Replacements at a tryptophan-centred site on an archaeal protein

A single tryptophan gives this binding site its character: a broad aromatic ring set among leucines, valines and the chains of several lysines. It belongs to the protein annotated as Sjogrens syndrome scleroderma autoantigen 1, from an unclassified member of Candidatus Bathyarchaeota, and the sequence used here may be only one domain of it. Every structure and every outcome described below is a computer prediction; nothing has been tested in an assay.

The target sequence is: MSDDTASVKRMADLLKAGATMLFEHCPQCGSPLFKLNDEVRCLTCDKRVVIVKTGDEIPDVSKADLLSDLEIMVLSKLREVSNYVQEETDVTKLTALGSLLATWLDVLEKVRKINKKSTL

The binder is a minibinder of 72 residues, and its starting sequence is: SPKYLFGNKSEIALVARIVNALMNSRDAKETLELFLKDPEYREAVKRNKEFFREVAKVLGDEDLLELIDSLD

In silico complex, binder last:
């Protein structure tokens, strides 16, 4: 709301790139959702909306997770480190990887705490 | 222990140290300036500008964002 110019620009850029406005609305703020390249976003919250599908269940946007771009990037780093752990057998390297994983988990926890504050 | 561990020299470890320090600091801009004195950290930040821009946005720190954007 307070940054209408940036929101209009983001919407215009998405529509030019071929985004589709969905009938579904953001479970956090109620704004229409936009889909581009299999990603669903709320432009008001400036977050990706992740909907979990299991089996034949119809997706329920009201239970979707909202993830900031930073949170997505941190989760990607965690997956990368986890893959290194799976492939590593050297105890010294595994100890270093464990410390690295713990550091990224601390970062994720802090990002999530900040994002919770911004959802009020 | 080996002189250099996988975590100490890899880009993902360099980035982890910087972001962890920024998120725990009282002055994130001053903290980043200290890291930037080391060429390895400076290059890691430059290669990962988009990530550090997102960190600055989450922290709500305009001075940090300006510092990151100023890196060539």
């Amino acid at each position: 709301m307070s940054d209408d110019t940036a929101s209009v620009k983001r919407m215009a850029d998405l529509l030019k790139a071929g985004a589709t406005m969905l009938f579904e609305h953001c479970p956090q703020c109620g704004s229409p959702l936009f889909k581009l390249n299999d990603e669903v976003r709320c432009l008001t919250c400036d977050k990706r909306v992740v909907i979990v599908k299991t089996g034949d269940e119809i997706p329920d946007v009201s239970k979707a997770d909202l993830l900031s771009d930073l949170e997505i990037m941190v989760l990607s780093k965690l997956r990368e480190v986890s893959n290194y752990v799976q492939e590593e057998t050297d105890v010294t390297k595994l100890t270093a990887l464990g410390s690295l994983l713990a550091t990224w988990l601390d970062v994720l926890e802090k990002v999530r705490k900040i994002n919770k504050k911004s959802t009020l | 222990s080996p002189k250099y561990l996988f975590g100490n020299k890899s880009e993902i470890a360099l980035v982890a140290r910087i972001v962890n320090a920024l998120m725990n600091s009282r002055d994130a801009k001053e903290t980043l300036e200290l890291f930037l004195k080391d060429p390895e950290y400076r290059e890691a930040v430059k290669r990962n500008k988009e990530f550090f821009r997102e960190v600055a946005k989450v922290l709500g720190d305009e001075d940090l964002l300006e510092l990151i954007d100023s890196l060539d």

The tryptophan is Trp104 of the target. It lies on a helical stretch that also offers Ala96, Leu97, Leu100, Thr103, Val107, Lys110, Val111 and Ile114, while a second stretch contributes Asp69, Leu70, Met73, Lys77, Glu80, Val81 and Tyr84. The starting binder meets this surface with an early loop and two helices. In the loop, Leu5 touches Ala96 and Phe6 touches Leu97. Along the first helix, Ile12, Val15, Ala16 and Val19 gather around Trp104, followed by Asn20 against Thr103, Met23 against Lys110 and Val111, and Asn24 hydrogen-bonded to Lys110. The third helix brings Phe51 to Leu70, Met73 and Trp104, with Glu50, Glu54, Val55 and Val58 alongside. Each step below replaces one or more binder residues in the best design so far, called the reference.

The first step is Gly7Tyr, in the binder's loop just before the first helix. Glycine has no side chain and makes no lasting contact with the target. The modelled interface deteriorates severely, and the model no longer settles on a convincing placement for the binder. The likely reason is size, since a large ring now has to fit where there was no side chain at all. The starting design remains the reference.

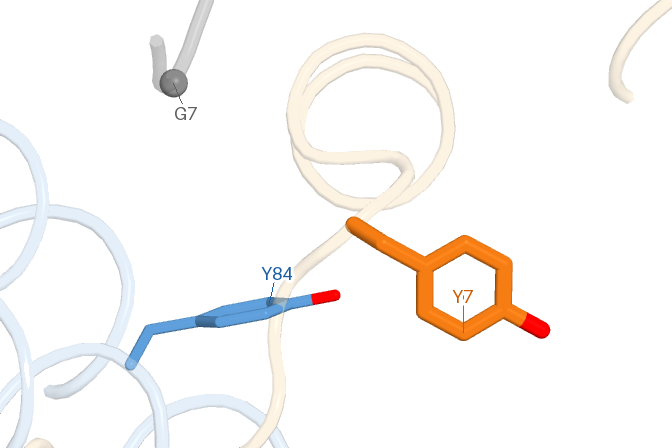
Gly7Tyr, with the old side chain in gray, the new one in orange and the target's Tyr84 in blue, the variant being laid onto the earlier design's pose. Throughout, dashed lines are the polar contacts of just the one model drawn; the discussion ignores those that don't recur across predictions.

The next step makes three replacements in the first helix: Ile12Leu, Val19Thr and Leu22Ile. Ile12 lies against Lys77, Glu80, Val81 and Trp104 of the target, Val19 touches Trp104 and Val107, and Leu22 reaches nothing on the target. Together they improve the modelled interface and are expected to enhance affinity, so all three are carried forward in the new reference. Leu12 now contacts Lys77 and Tyr84, and its backbone hydrogen-bonds to Trp104. Thr19 keeps only Val107, and Ile22 still has no partner. Elsewhere, binder Lys9 gains a salt bridge with Glu88 and a contact with Leu97, while Phe6 gives up Leu97. The new contacts at Leu12 and Lys9 may account for the gain, but the three replacements are not separated here.

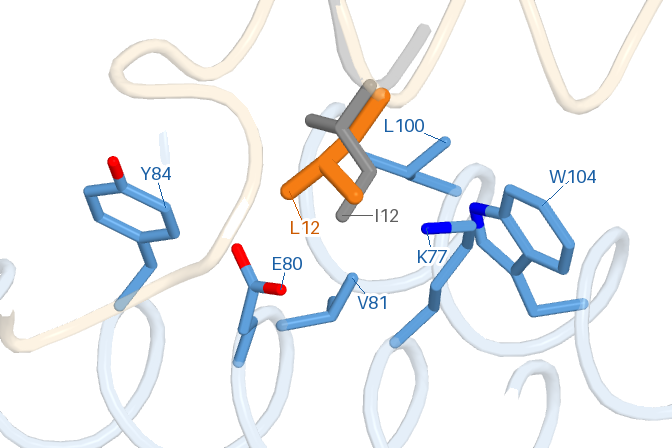
Ile12Leu, shown with target residues Lys77, Glu80, Val81, Tyr84, Leu100 and Trp104.

Ala16Leu, Val58Gly and Leu59Val are then tried together. Ala16, in the first helix, sits against Thr103 and Trp104; Val58, in the third, lies against Leu70 and Ile114; its neighbour Leu59 only grazes Ile114. This combination is expected to reduce affinity greatly, and no credible placement of the binder survives. A larger side chain at 16 may crowd Trp104, and glycine at 58 removes a nonpolar contact, but which change does the harm cannot be told. The reference is unchanged.

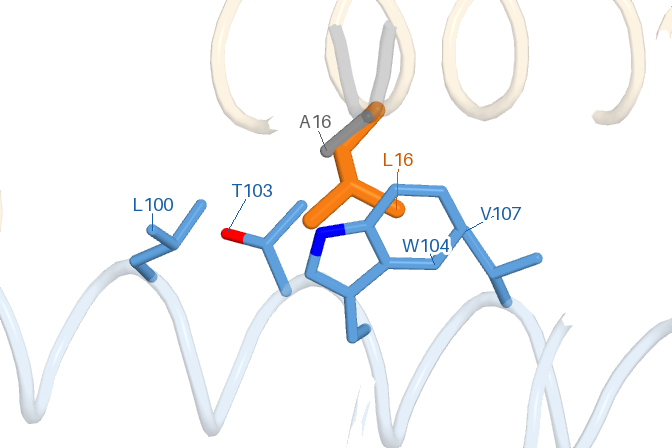
Ala16Leu, the variant laid onto the earlier design's pose, with target residues Leu100, Thr103, Trp104 and Val107.

Leu5Lys returns to the loop. In the current reference Leu5 has no lasting contact with the target, although in the starting design it touched Ala96. The result is a large deterioration of the modelled interface. Lys5 finds no partner either, and the whole binder shifts on the target. A charged chain probably suits this nonpolar neighbourhood poorly, though the contacts themselves do not show it. The reference stands.

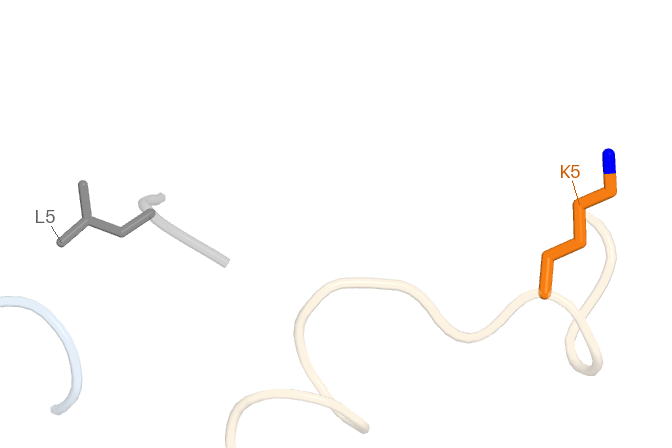
Leu5Lys, the old binder laid onto the new pose, with no target residue close enough to be drawn.

Lys3Thr lies two residues earlier in the same loop, where Lys3 touches nothing on the target. The replacement shortens the side chain and removes its positive charge. Again the modelled interface deteriorates severely, and the binder has no reliable position. Since Lys3 had no contact to lose, the contacts offer no explanation, and Lys3 is kept.

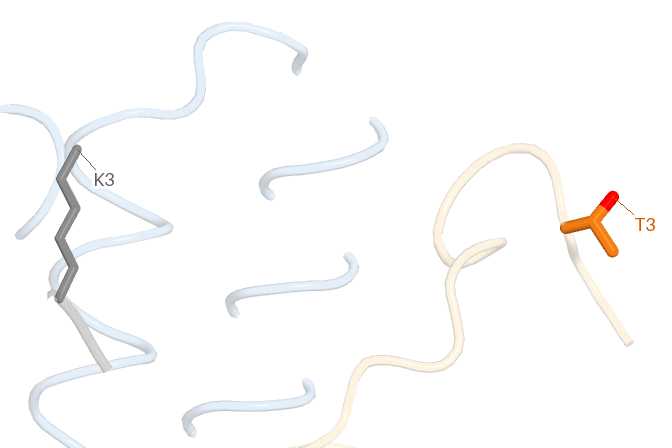
Lys3Thr, the variant laid onto the earlier design's pose, with no target residue close enough to be drawn.

Phe51Gln moves to the third helix. In the reference, Phe51 spreads over Leu70, Met73, Val74, Lys77 and Trp104, the widest set of contacts of any binder side chain. Its loss is expected to reduce affinity greatly; the binder is no longer placed with any assurance. Glutamine is polar and lacks the aromatic ring, so it is probably a poor substitute in so nonpolar a pocket. Phe51 stays.

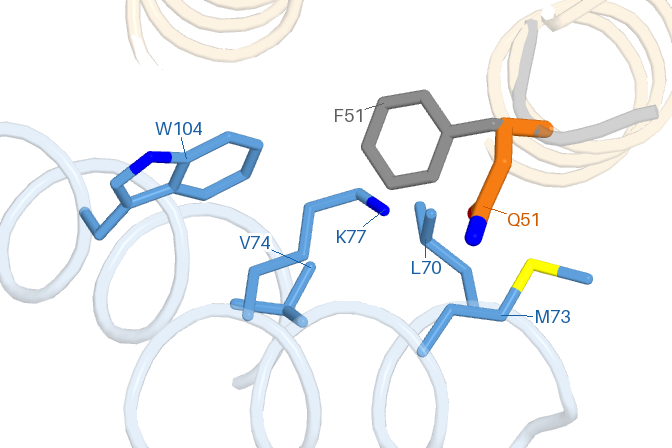
Phe51Gln, the variant laid onto the earlier design's pose, with target residues Leu70, Met73, Val74, Lys77 and Trp104.

Leu12Phe puts an aromatic ring in the first helix, in place of the leucine that contacts Lys77 and Tyr84 and whose backbone bonds to Trp104. The modelled interface deteriorates severely, and with it goes any dependable pose. Phenylalanine is just as nonpolar but bulkier, which suggests that the space here is limited. The reference keeps Leu12.

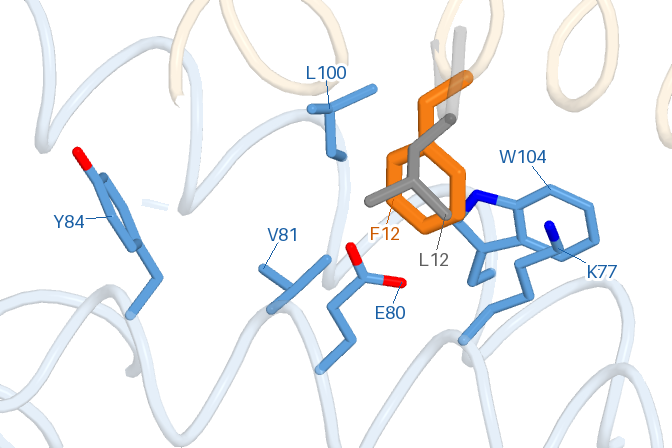
Leu12Phe, with target residues Lys77, Glu80, Val81, Tyr84, Leu100 and Trp104.

Glu50Leu exchanges a charged residue of the third helix for a nonpolar one. Glu50 rests against Met73 of the target, beside the contacts of Phe51. Here the modelled interface deteriorates plainly, though less than in the steps just before. The binder shifts, Leu50 now meets Val8 of the target instead of Met73, and the salt bridge between binder Lys9 and Glu88 is lost. An added nonpolar side chain may favour a different nonpolar patch. Glu50 is retained.

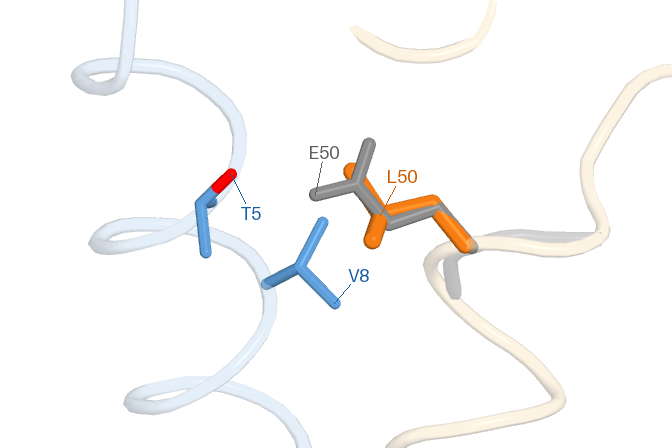
Glu50Leu, the old binder laid onto the new pose, with target residues Thr5 and Val8.

Leu12Lys places a positive charge where Leu12 contacts Lys77 and Tyr84. A large loss of predicted affinity follows. The binder adopts a different pose altogether, in which Lys12 lies against His25 and its side chain hydrogen-bonds to the backbone of Gly30, both far from the original site in sequence. Repulsion from the like charge of Lys77 is a plausible cause. The reference is not altered.

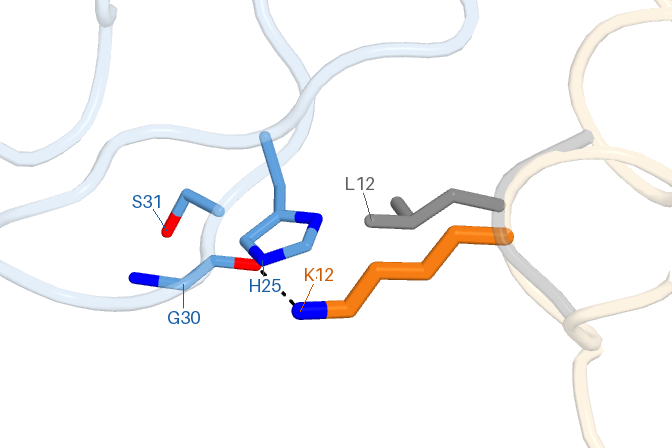
Leu12Lys, the old binder laid onto the new pose, with target residues His25, Gly30 and Ser31.

Val15Ala trims a side chain about one turn further along the first helix, where Val15 lies against Trp104. For so small a change the effect is striking: the modelled interface deteriorates severely and the binder's position becomes uncertain. Alanine is nonpolar too, but smaller, and probably leaves the tryptophan less well covered. Val15 remains.

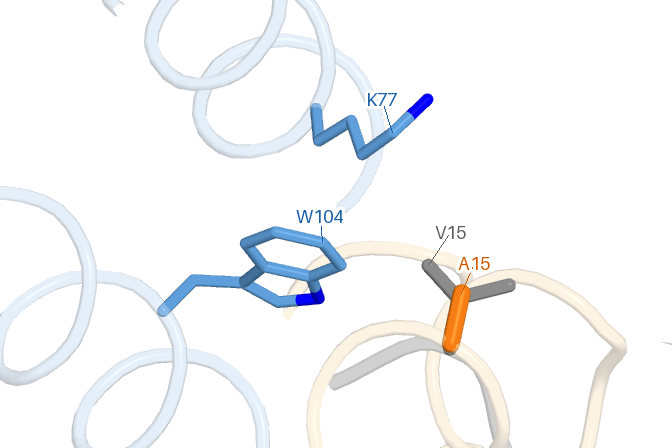
Val15Ala, the variant laid onto the earlier design's pose, with target residues Lys77 and Trp104.

Leu5Ile, Leu12Ser and Phe51Ile are introduced together. Leu5 has no lasting contact in the reference, Leu12 holds Lys77 and Tyr84 with its backbone bonded to Trp104, and Phe51 covers its broad nonpolar patch. Affinity is expected to fall greatly, with no trustworthy pose. The set removes both a nonpolar side chain at 12 and the ring at 51, either of which could matter, and the step does not separate them. None is adopted.

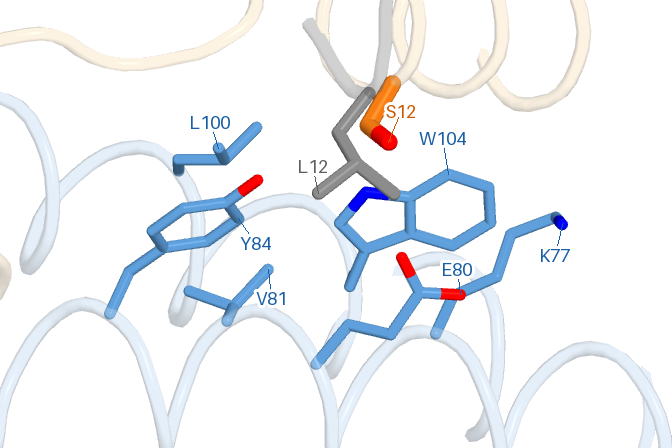
Leu12Ser, the variant laid onto the earlier design's pose, with target residues Lys77, Glu80, Val81, Tyr84, Leu100 and Trp104.

Phe51Asp puts a short, negatively charged side chain in place of the ring that touches Leu70, Met73, Val74, Lys77 and Trp104. The modelled interface again deteriorates severely, and the binder cannot be placed with confidence. Any attraction to Lys77 evidently does not compensate, in the model, for a charge set among nonpolar residues. Phe51 is kept.

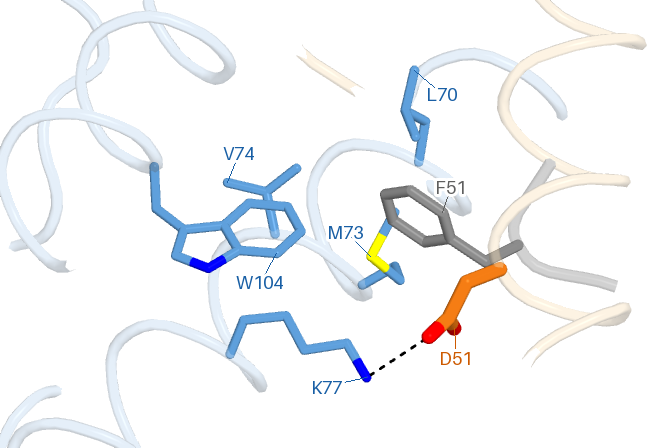
Phe51Asp, with target residues Leu70, Met73, Val74, Lys77 and Trp104.

Asn24Tyr lies towards the end of the first helix, where Asn24 rests against Lys110. It is expected to reduce affinity greatly, and the model gives no clear placement. Tyrosine is much larger than asparagine, so crowding beside Lys110 is a reasonable guess. The reference keeps Asn24.

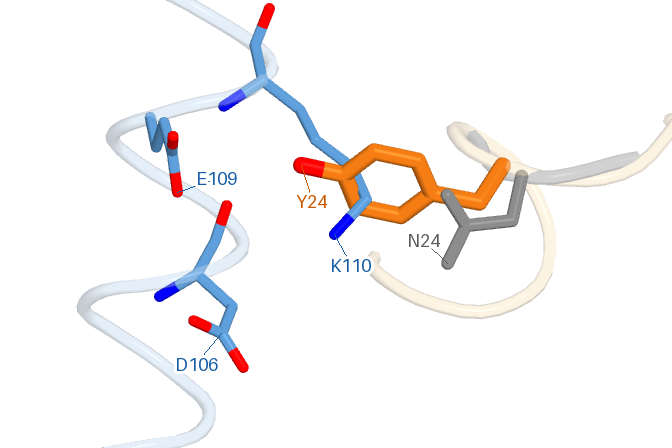
Asn24Tyr, the variant laid onto the earlier design's pose, with target residues Asp106, Glu109 and Lys110.

Pro2Ala changes a residue near the very start of the binder, in the loop, where Pro2 has no lasting contact with the target. The modelled interface improves, and the replacement joins the reference. Ala2 itself touches nothing. Binder Tyr4, however, now reaches Thr92, while the salt bridge between Lys9 and Glu88 disappears. Alanine restricts the backbone less than proline, which may let the loop settle differently, but the contacts do not prove it.

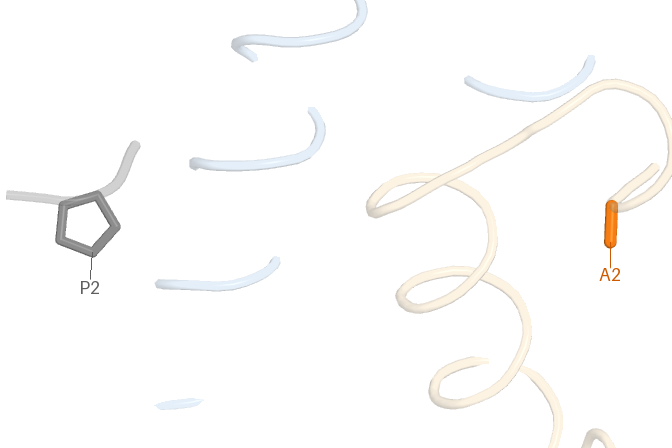
Pro2Ala, the old binder laid onto the new pose, with no target residue close enough to be drawn.

Leu12Asn, Glu50Ser and Leu59Ile are combined in this new reference. Leu12 still holds Lys77 and Tyr84 and bonds through its backbone to Trp104, Glu50 rests against Met73, and Leu59 makes only a marginal contact with Ile114. The outcome is a severe deterioration, without a believable pose. A polar side chain at 12 is a likely contributor, but the other two changes cannot be excluded. The reference is unchanged.

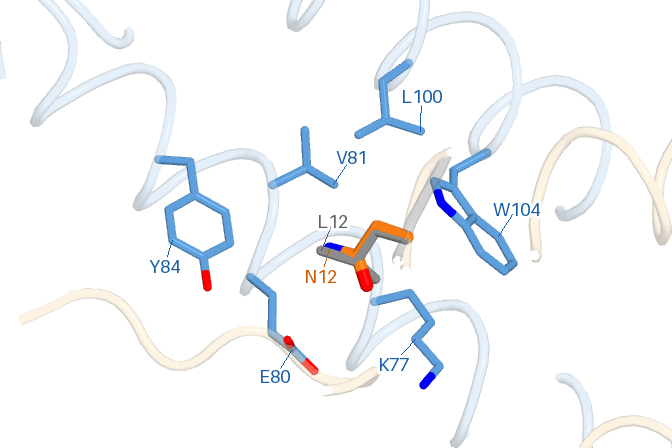
Leu12Asn, the variant laid onto the earlier design's pose, with target residues Lys77, Glu80, Val81, Tyr84, Leu100 and Trp104.

Leu12Ile restores the starting residue at position 12 while leaving the other accepted replacements in place. Leu12 has the same contacts as before. The modelled interface deteriorates plainly, though not drastically. Ile12 lies against Lys77, Glu80 and Trp104, but Tyr84 and the backbone hydrogen bond are gone, as are the contacts of Tyr4 with Thr92, Leu5 with Ala96 and Lys9 with Tyr84. The two side chains are equally nonpolar and alike in size, so their difference in shape probably matters. Leucine is retained.

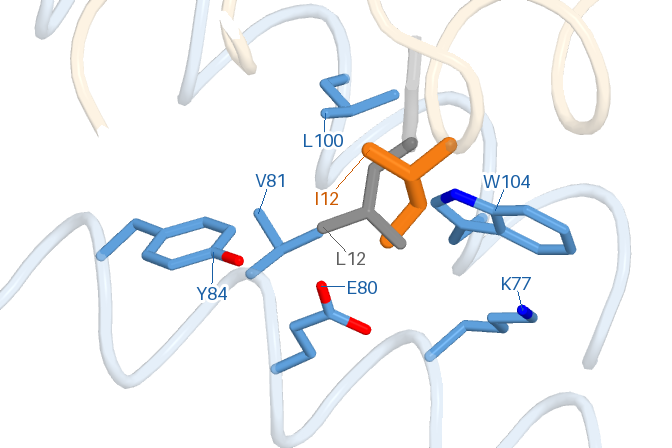
Leu12Ile, with target residues Lys77, Glu80, Val81, Tyr84, Leu100 and Trp104.

The best design is therefore the one that carries Pro2Ala, Ile12Leu, Val19Thr and Leu22Ile. Its modelled interface is far better than that of the starting design, and its pose is predicted with confidence. Its sequence is: SAKYLFGNKSELALVARITNAIMNSRDAKETLELFLKDPEYREAVKRNKEFFREVAKVLGDEDLLELIDSLD

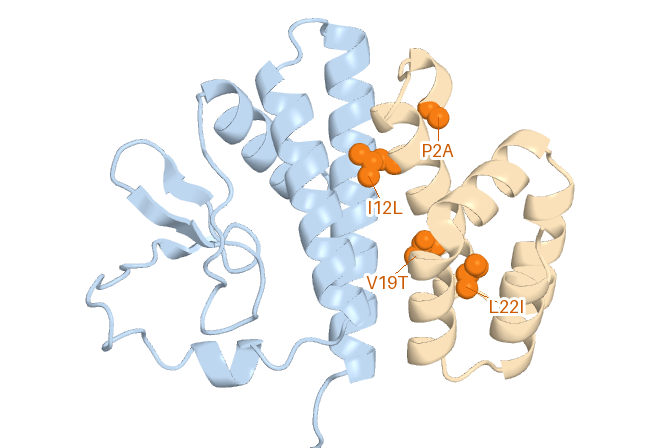
The whole final complex, with the target in pale blue, the binder in pale orange and the side chains that differ from the start as orange spheres.

What this target wants, as far as the predictions go, is a closely fitted nonpolar face around Trp104. Position 12 favors leucine: isoleucine is worse, phenylalanine and lysine much worse, and serine and asparagine fail in combinations that leave their own share unclear. Position 51 favors phenylalanine, whose ring spans Leu70, Met73, Val74 and Trp104; glutamine and aspartate each fail there alone, and isoleucine only in company. Position 15 favors valine over the smaller alanine. At position 16, alanine fits against Thr103 and Trp104, and leucine is best treated with caution, having been tried only alongside other changes.

Around this core, the predictions favor asparagine rather than tyrosine at 24, beside Lys110, and glutamate rather than leucine at 50, beside Met73. Thr19 belongs to the best design, but its own contribution is unknown. Asn20, Met23, Val55 and Val58 supply further contacts with Thr103, Lys110, Val111, Leu70 and Ile114; of these only Val58 is varied, and never alone. Glu54 sits close to the like charge of Asp69, an untested point that may be worth examining.

The loop deserves equal care. The predictions favor alanine at 2, lysine at 3, leucine rather than lysine at 5, and glycine at 7, even though most of these residues have little or no direct contact to explain the preference. The changes to avoid are thus polar or charged side chains in the nonpolar core, extra bulk at 7, 12 and 24, lost bulk at 15, and the assumption that a residue touching nothing can be replaced freely.